The target is a DUF4157 domain-containing protein from the Parcubacteria group, and the sequence shown may be just one domain of it.

Target sequence: MTGFILNTPYTLTGLIVGILSIPTSIGFRKKPYAIVMKIRSFWWAFGYMKNARAMTVGHVVLLSPKIEDRDLEHELVHVQQYERAPLIHPILYYVELMRKGYRNNKYEDEAYRIAGNIYKGK

The binder is an 88-residue minibinder with this starting sequence: QDLSERDFLRALAILADARRAVAEYERRNAPGSGRSSSAMMRDREELHARLADAIGVLNEIADRASGGERADRIRREVRRYRRIAIQL

This is the structural model for those sequences.
Amino acid sequence: MTGFILNTPYTLTGLIVGILSIPTSIGFRKKPYAIVMKIRSFWWAFGYMKNARAMTVGHVVLLSPKIEDRDLEHELVHVQQYERAPLIHPILYYVELMRKGYRNNKYEDEAYRIAGNIYKGK
Amino acid sequence: QDLSERDFLRALAILADARRAVAEYERRNAPGSGRSSSAMMRDREELHARLADAIGVLNEIADRASGGERADRIRREVRRYRRIAIQL
């Protein structure tokens, strides 16, 4: 609960991004606390995000129509990462991304290993 | 085709280790244990890493089979431990 509250700025950003992505449903869950939004398209995305199937921003999980098996579980691991390091997780993620790239990023590796979903060069 | 006996026994050993890791975590972090918040967070991160490794290897083993009772059992156990990991 405390981590959920502390991550409010990121969660609000995630809601804004979700609204921009044309939501078709919104749900809430516990363990971890997350707002799960089904959206129509990441039409605004570019670069490495251009072909994203799903995305996590704070405690918001955005699911496109292109999601595959266990993509939700993958994103929920990212929510847990926000809970473990409230407020600072995006900074830690960015540093890891800059040092190691997407595939060798320890936060992505953790998510892929737990969820068992398939990396397809998002 | 189902899993070989060797692969199945290896998978069962990995599952036994995962079960023990979860049980140990639950004992150390039980209500009233006096475990500090920082120690609990470290224990959670450690358990996540152990479960991530176990799930990864179990999926590799299960993927060696195209079907069968052994592979299906391993996949069910993987789903259970995935749920545990996500709910930590």

The site is mostly helical, with target residues E73 to R84 forming one stretch and E110 to A115 another, flanked by the loop residues K31 and R70. The binder meets it with helices 2 and 3. Nothing here is measured: all structures and outcomes are computed predictions. Each step makes one mutation in the binder and is compared with the best design so far.

## Step 1: A49W

Q: Is A49W a gain-of-affinity mutation?

A: No, predicted affinity is about the same. A49, on helix 2, has no lasting contact with the target, while tryptophan reaches the target's K106 and E110. The added contact brings no evident benefit, so alanine stays.

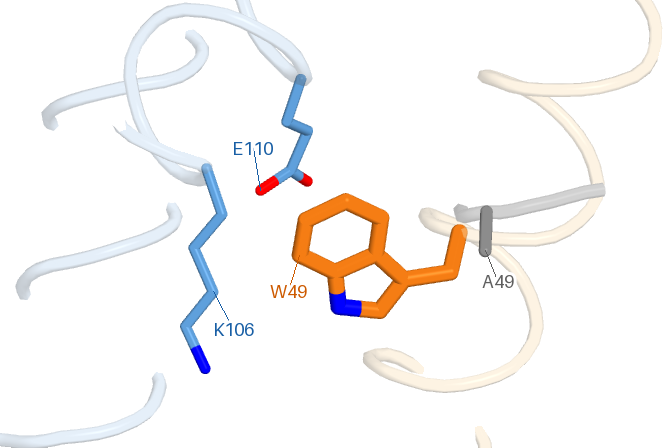
A49W beside target residues K106 and E110, with the old side chain gray, the new one orange and the target's residues blue. Each close-up shows one of several predicted models, with close polar atoms joined by dashes; only those that persist from model to model count as bonds in the text.

## Step 2: A85V

Q: By your best estimate, does A85V strengthen, weaken or preserve binding?

A: It strengthens binding greatly, by this prediction, and is carried forward. Both residues at this helix 3 position lie against the target's I114 and make a backbone hydrogen bond to its Q80. Valine's two extra methyl groups probably fill the space beside I114 better. The binder's D53 also gains a backbone hydrogen bond to target R113.

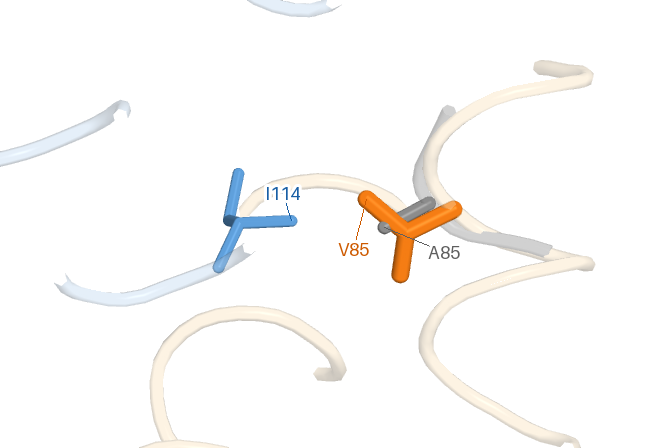
A85V beside target residue I114.

## Step 3: I86R

Q: Would ordering I86R give me a better binder than I have now?

A: No, it is predicted to be far worse. I86, on helix 3, rests against the target's E73 and L76, with a backbone hydrogen bond to its Q80. With arginine, the binder has no reliable placement. A long, charged side chain seems unable to replace that nonpolar packing, even with a glutamate nearby. I86 stays.

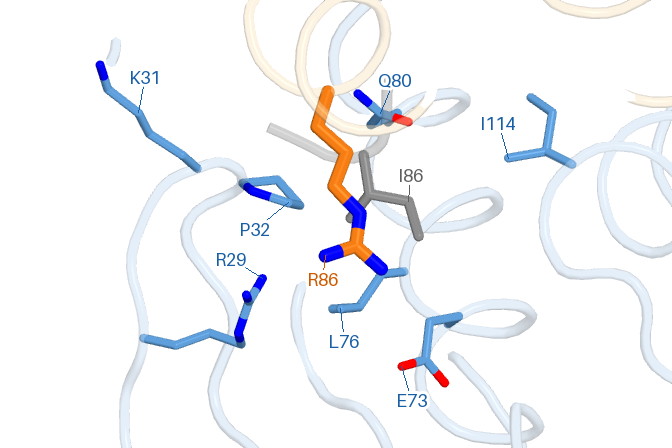
I86R with target residues including E73, L76, Q80 and I114.

## Step 4: L88M

Q: How does the L88M variant bind compared with the best design so far?

A: It is modelled to bind about as well. At the binder's C-terminal tip, leucine and methionine both just graze the target's Q80, and they are similar in size and hydrophobicity. Binder I86 picks up contact with target I114 to no clear effect, and L88 is kept.

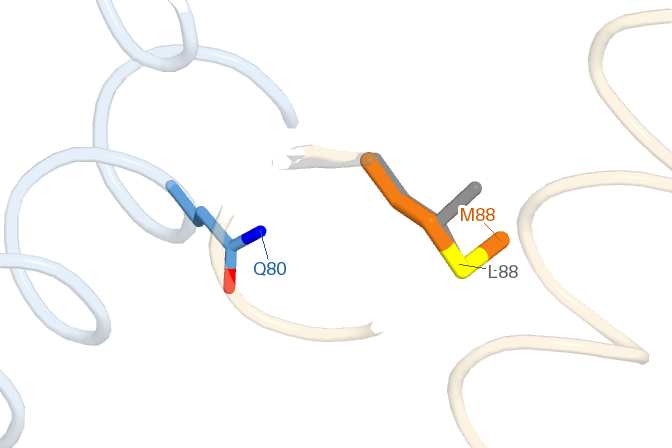
L88M beside target residue Q80.

## Step 5: H48I

Q: Does H48I bring a gain in affinity?

A: Yes, predicted affinity improves, and the mutation is kept. H48, on helix 2, hydrogen-bonds to the target's Q80, whereas isoleucine leans on its R84. Binder I86 also gains contact with target V77 and I114. A nonpolar group may suit the hydrocarbon stem of R84 and let the neighboring helix settle closer.

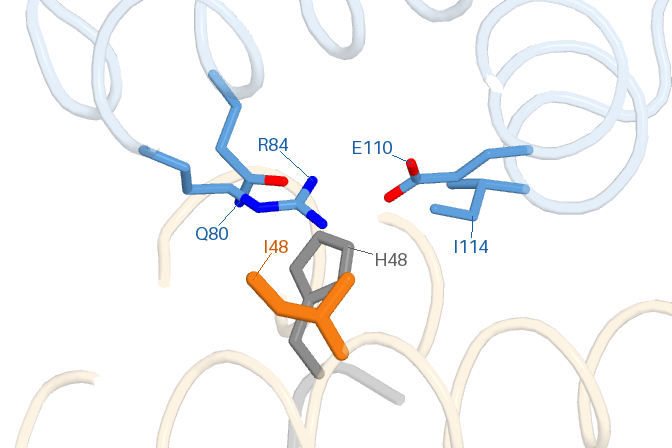
H48I among target residues Q80, R84, E110 and I114.

## Step 6: R82E

Q: Would you estimate that R82E strengthens, weakens or preserves binding?

A: It weakens predicted binding sharply. R82, on helix 3, lies against the target's R70, E73, I114 and A115, and hydrogen-bonds to the backbone of the last two. Glutamate would remove the like-charge pairing with R70, yet the variant cannot be placed with confidence. It is shorter, cannot donate those hydrogen bonds and may repel E73, which together probably cost more. R82 stays.

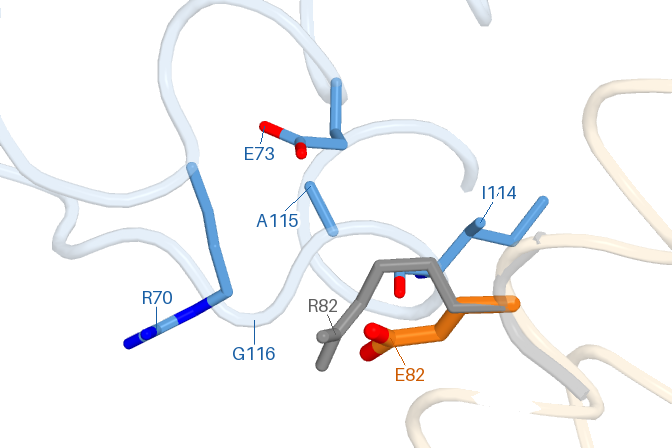
R82E, laid onto the earlier design's pose, with target residues R70, E73, I114, A115 and G116.

## Step 7: Q87E

Q: If I ordered Q87E, would I have a better binder?

A: No, an equivalent one is expected. Glutamine and glutamate at this helix 3 position both touch the target's K31. The new negative charge forms no salt bridge with that lysine in the model, and Q87 remains.

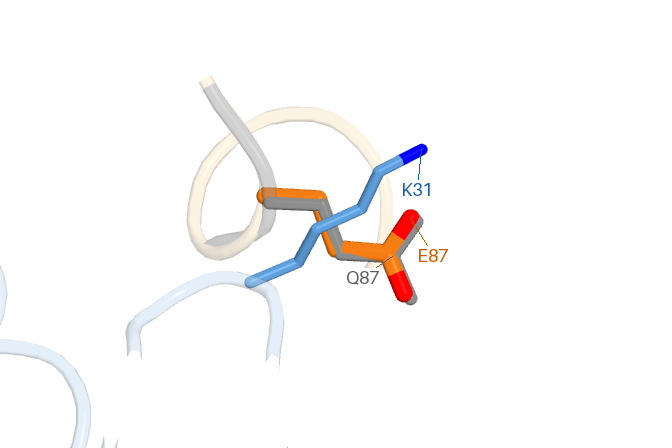
Q87E beside target residue K31.

## Step 8: L88N

Q: How does binding of the L88N variant compare with the best design so far?

A: It is predicted to be much weaker. Asparagine, like leucine, only brushes the target's Q80, but binder I86 loses its backbone hydrogen bond to that residue. A small polar residue at the tip may unsettle the end of helix 3. Leucine stays.

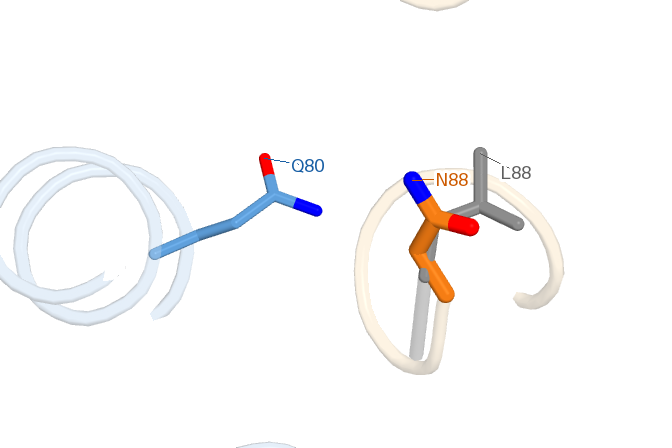
L88N beside target residue Q80.

## Step 9: L9R

Q: Is L9R a gain-of-affinity mutation?

A: No, computed affinity is essentially unchanged. Neither residue at this helix 1 position keeps contact with the target, which probably explains why the added charge matters little. L9 is retained.

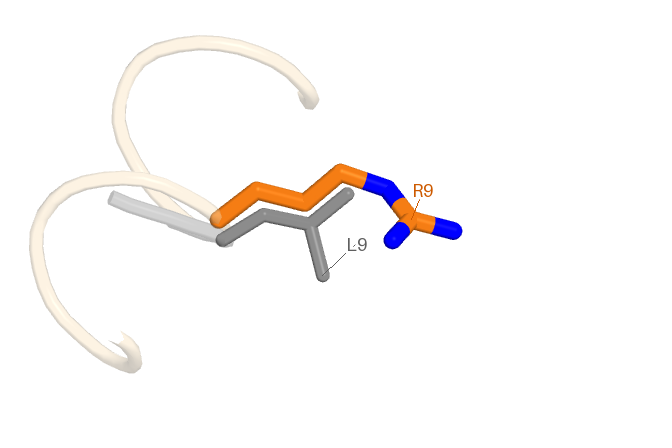
L9R, with no target residue near enough to draw.

## Step 10: V57W

Q: What is your estimate for V57W: stronger, weaker or preserved binding?

A: Preserved, by this prediction. Although position 57 is on helix 2, neither valine nor tryptophan consistently engages the target. There appears to be room for bulk but no reward for it, so V57 stays.

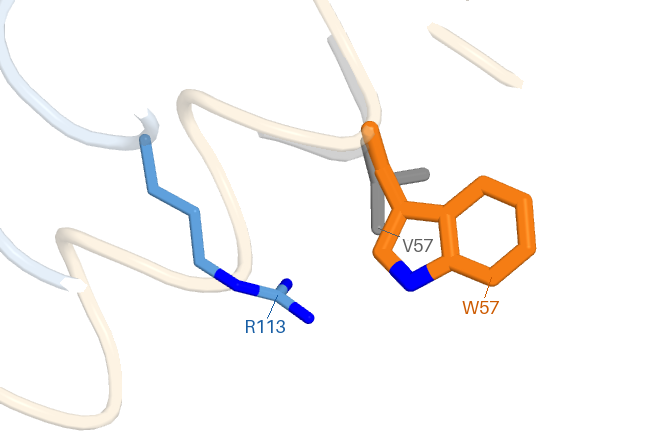
V57W with target residue R113.

## Step 11: I48Y

Q: Would ordering I48Y get me a better binder?

A: No, a worse one is predicted. Isoleucine rests on the target's R84, while tyrosine hydrogen-bonds to R84 and E110 and touches both, along with I114. However, binder E45 loses its salt bridge to R84, and binder I86 loses contact with target V77 and I114. The larger ring seems to win its contacts at its neighbors' expense. I48 stays.

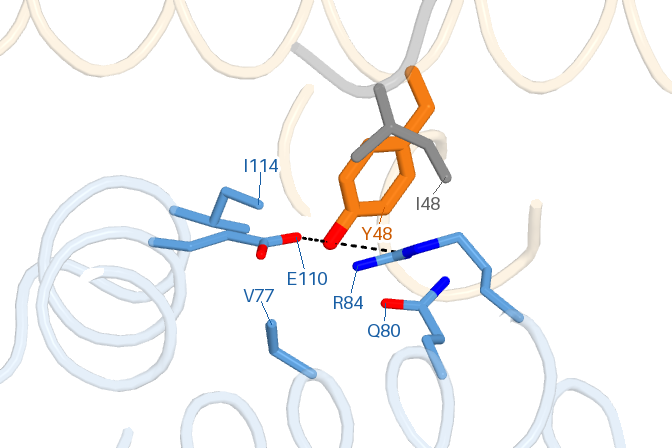
I48Y among target residues V77, Q80, R84, E110 and I114.

## Step 12: I55W

Q: How does the I55W variant bind relative to the best design so far?

A: Far more weakly, as modelled. I55, on helix 2, sits against the target's I114, and with tryptophan no dependable bound arrangement emerges. The indole ring is probably too large for this spot, so the mutation is dropped.

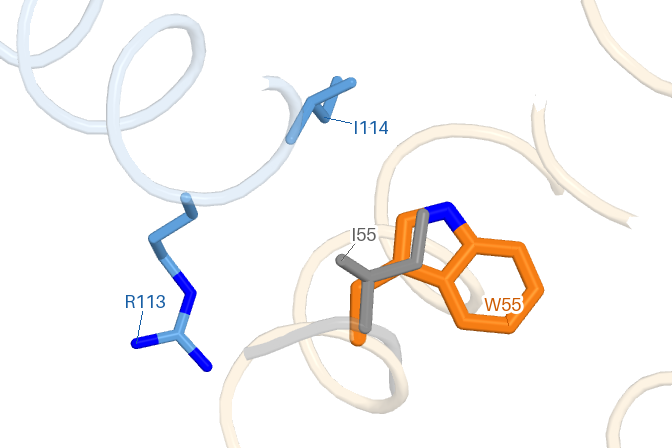
I55W, laid onto the earlier design's pose, with target residues R113 and I114.

## Step 13: L3I

Q: Does L3I raise affinity?

A: No, predicted affinity stays about level. This swap of similar side chains lies in the binder's N-terminal loop, where neither maintains contact with the target. L3 is kept.

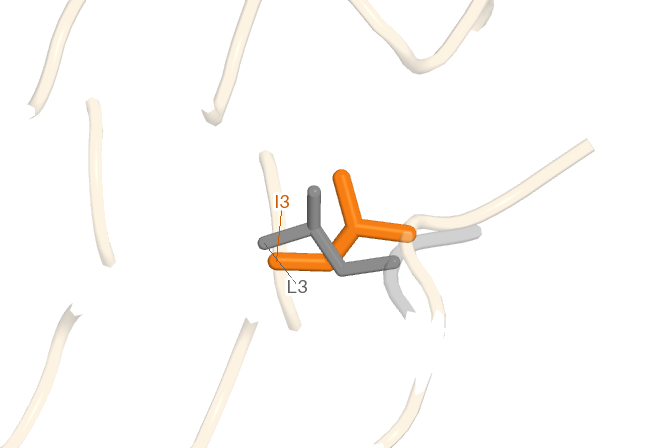
L3I, with no target residue close enough to show.

## Step 14: N59R

Q: Is N59R likely to strengthen, weaken or preserve binding?

A: It is predicted to weaken binding greatly. N59, on helix 2, only skims the target's R113 and G116, yet the arginine variant has no convincing position on the target. Crowding, or repulsion from R113, could be the cause. Asparagine stays.

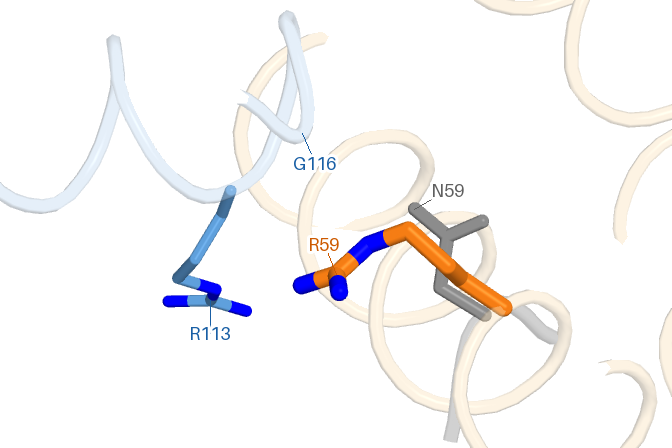
N59R beside target residues R113 and G116.

## Step 15: L88F

Q: Would L88F be a better binder to order?

A: No, it is expected to be far worse, and L88 remains. Phenylalanine makes the same glancing contact with the target's Q80 as leucine, so the contacts do not explain the loss.

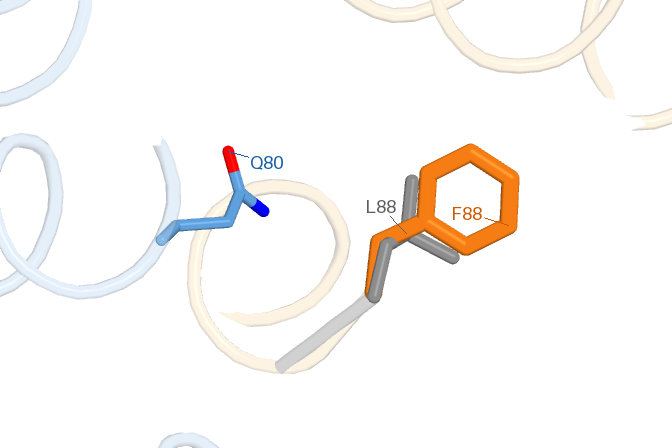
L88F beside target residue Q80.

## Step 16: I86A

Q: How does the I86A variant bind next to the best design so far?

A: It is modelled to bind much more weakly. Binder I86 now nestles against the target's E73, V77 and I114, keeping its backbone hydrogen bond to Q80. With alanine, the bound position becomes uncertain. Taken with I86R, this suggests the spot needs both bulk and nonpolar character. I86 stays.

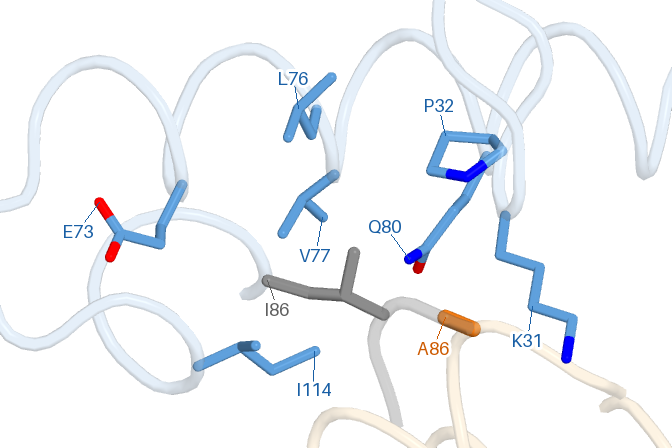
I86A with target residues including E73, L76, V77, Q80 and I114.

## Step 17: R44H

Q: Is R44H a gain-of-affinity mutation?

A: No, it reduces predicted affinity. R44, on helix 2, forms a salt bridge with the target's E83 and touches its R84. Histidine keeps only the R84 contact, probably because it is shorter and mostly uncharged. R44 is retained.

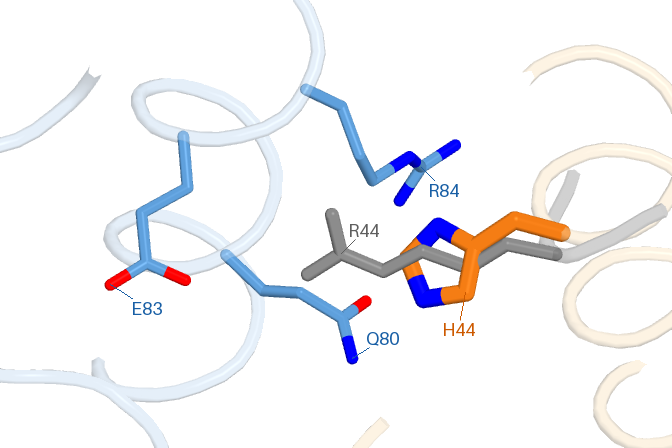
R44H beside target residues Q80, E83 and R84.

## Step 18: I55L

Q: By your best estimate, does I55L strengthen, weaken or preserve binding?

A: It strengthens predicted binding and is carried forward. Leucine, like isoleucine, lies against the target's I114, and the binder's G56 backbone and N59 now both hydrogen-bond to the backbone of target R113. Moving the side chain's branch without adding tryptophan's bulk may let helix 2 sit closer.

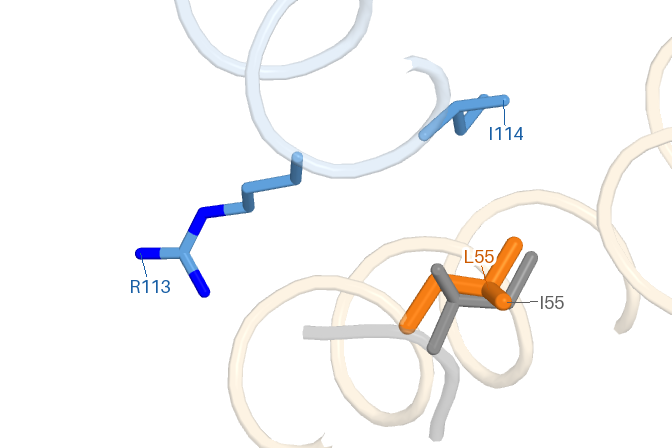
I55L beside target residues R113 and I114.

## The resulting design

The best design overall carries H48I, I55L and A85V. It is predicted to bind far better than the start, and its interface is modelled with confidence.

Final sequence: QDLSERDFLRALAILADARRAVAEYERRNAPGSGRSSSAMMRDREELIARLADALGVLNEIADRASGGERADRIRREVRRYRRIVIQL

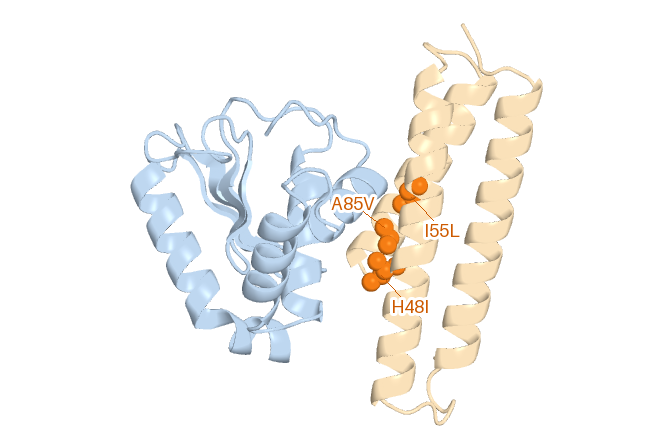
The whole final complex, with the target pale blue, the binder pale orange and the side chains changed by H48I, I55L and A85V as orange spheres.

## What this target wants

The predictions favor closely fitting nonpolar side chains around the target's I114, supplied by binder A52, L55, V85 and I86, with I86 also covering target E73 and V77. Against target R84, they prefer isoleucine at binder position 48 to histidine or tyrosine.

Polar contacts surround this core. Binder R44, E45 and D53 form salt bridges with target E83, R84 and R113, respectively, though only R44 is tested by mutation. Binder R82, G56 and N59 hydrogen-bond to the target's backbone from R113 to A115, and the backbones of binder V85 and I86 hold target Q80.

In the binder, the predictions argue against very large side chains at 55, arginine at 59 or 86, alanine at 86, glutamate at 82 and histidine at 44. At 88 they favor leucine or methionine over asparagine or phenylalanine, despite its light contact. The mutations tried at 3, 9, 49, 57 and 87 make little predicted difference, so the priority is a close fit around the target's I114 and R84 that keeps the surrounding salt bridges and backbone hydrogen bonds intact.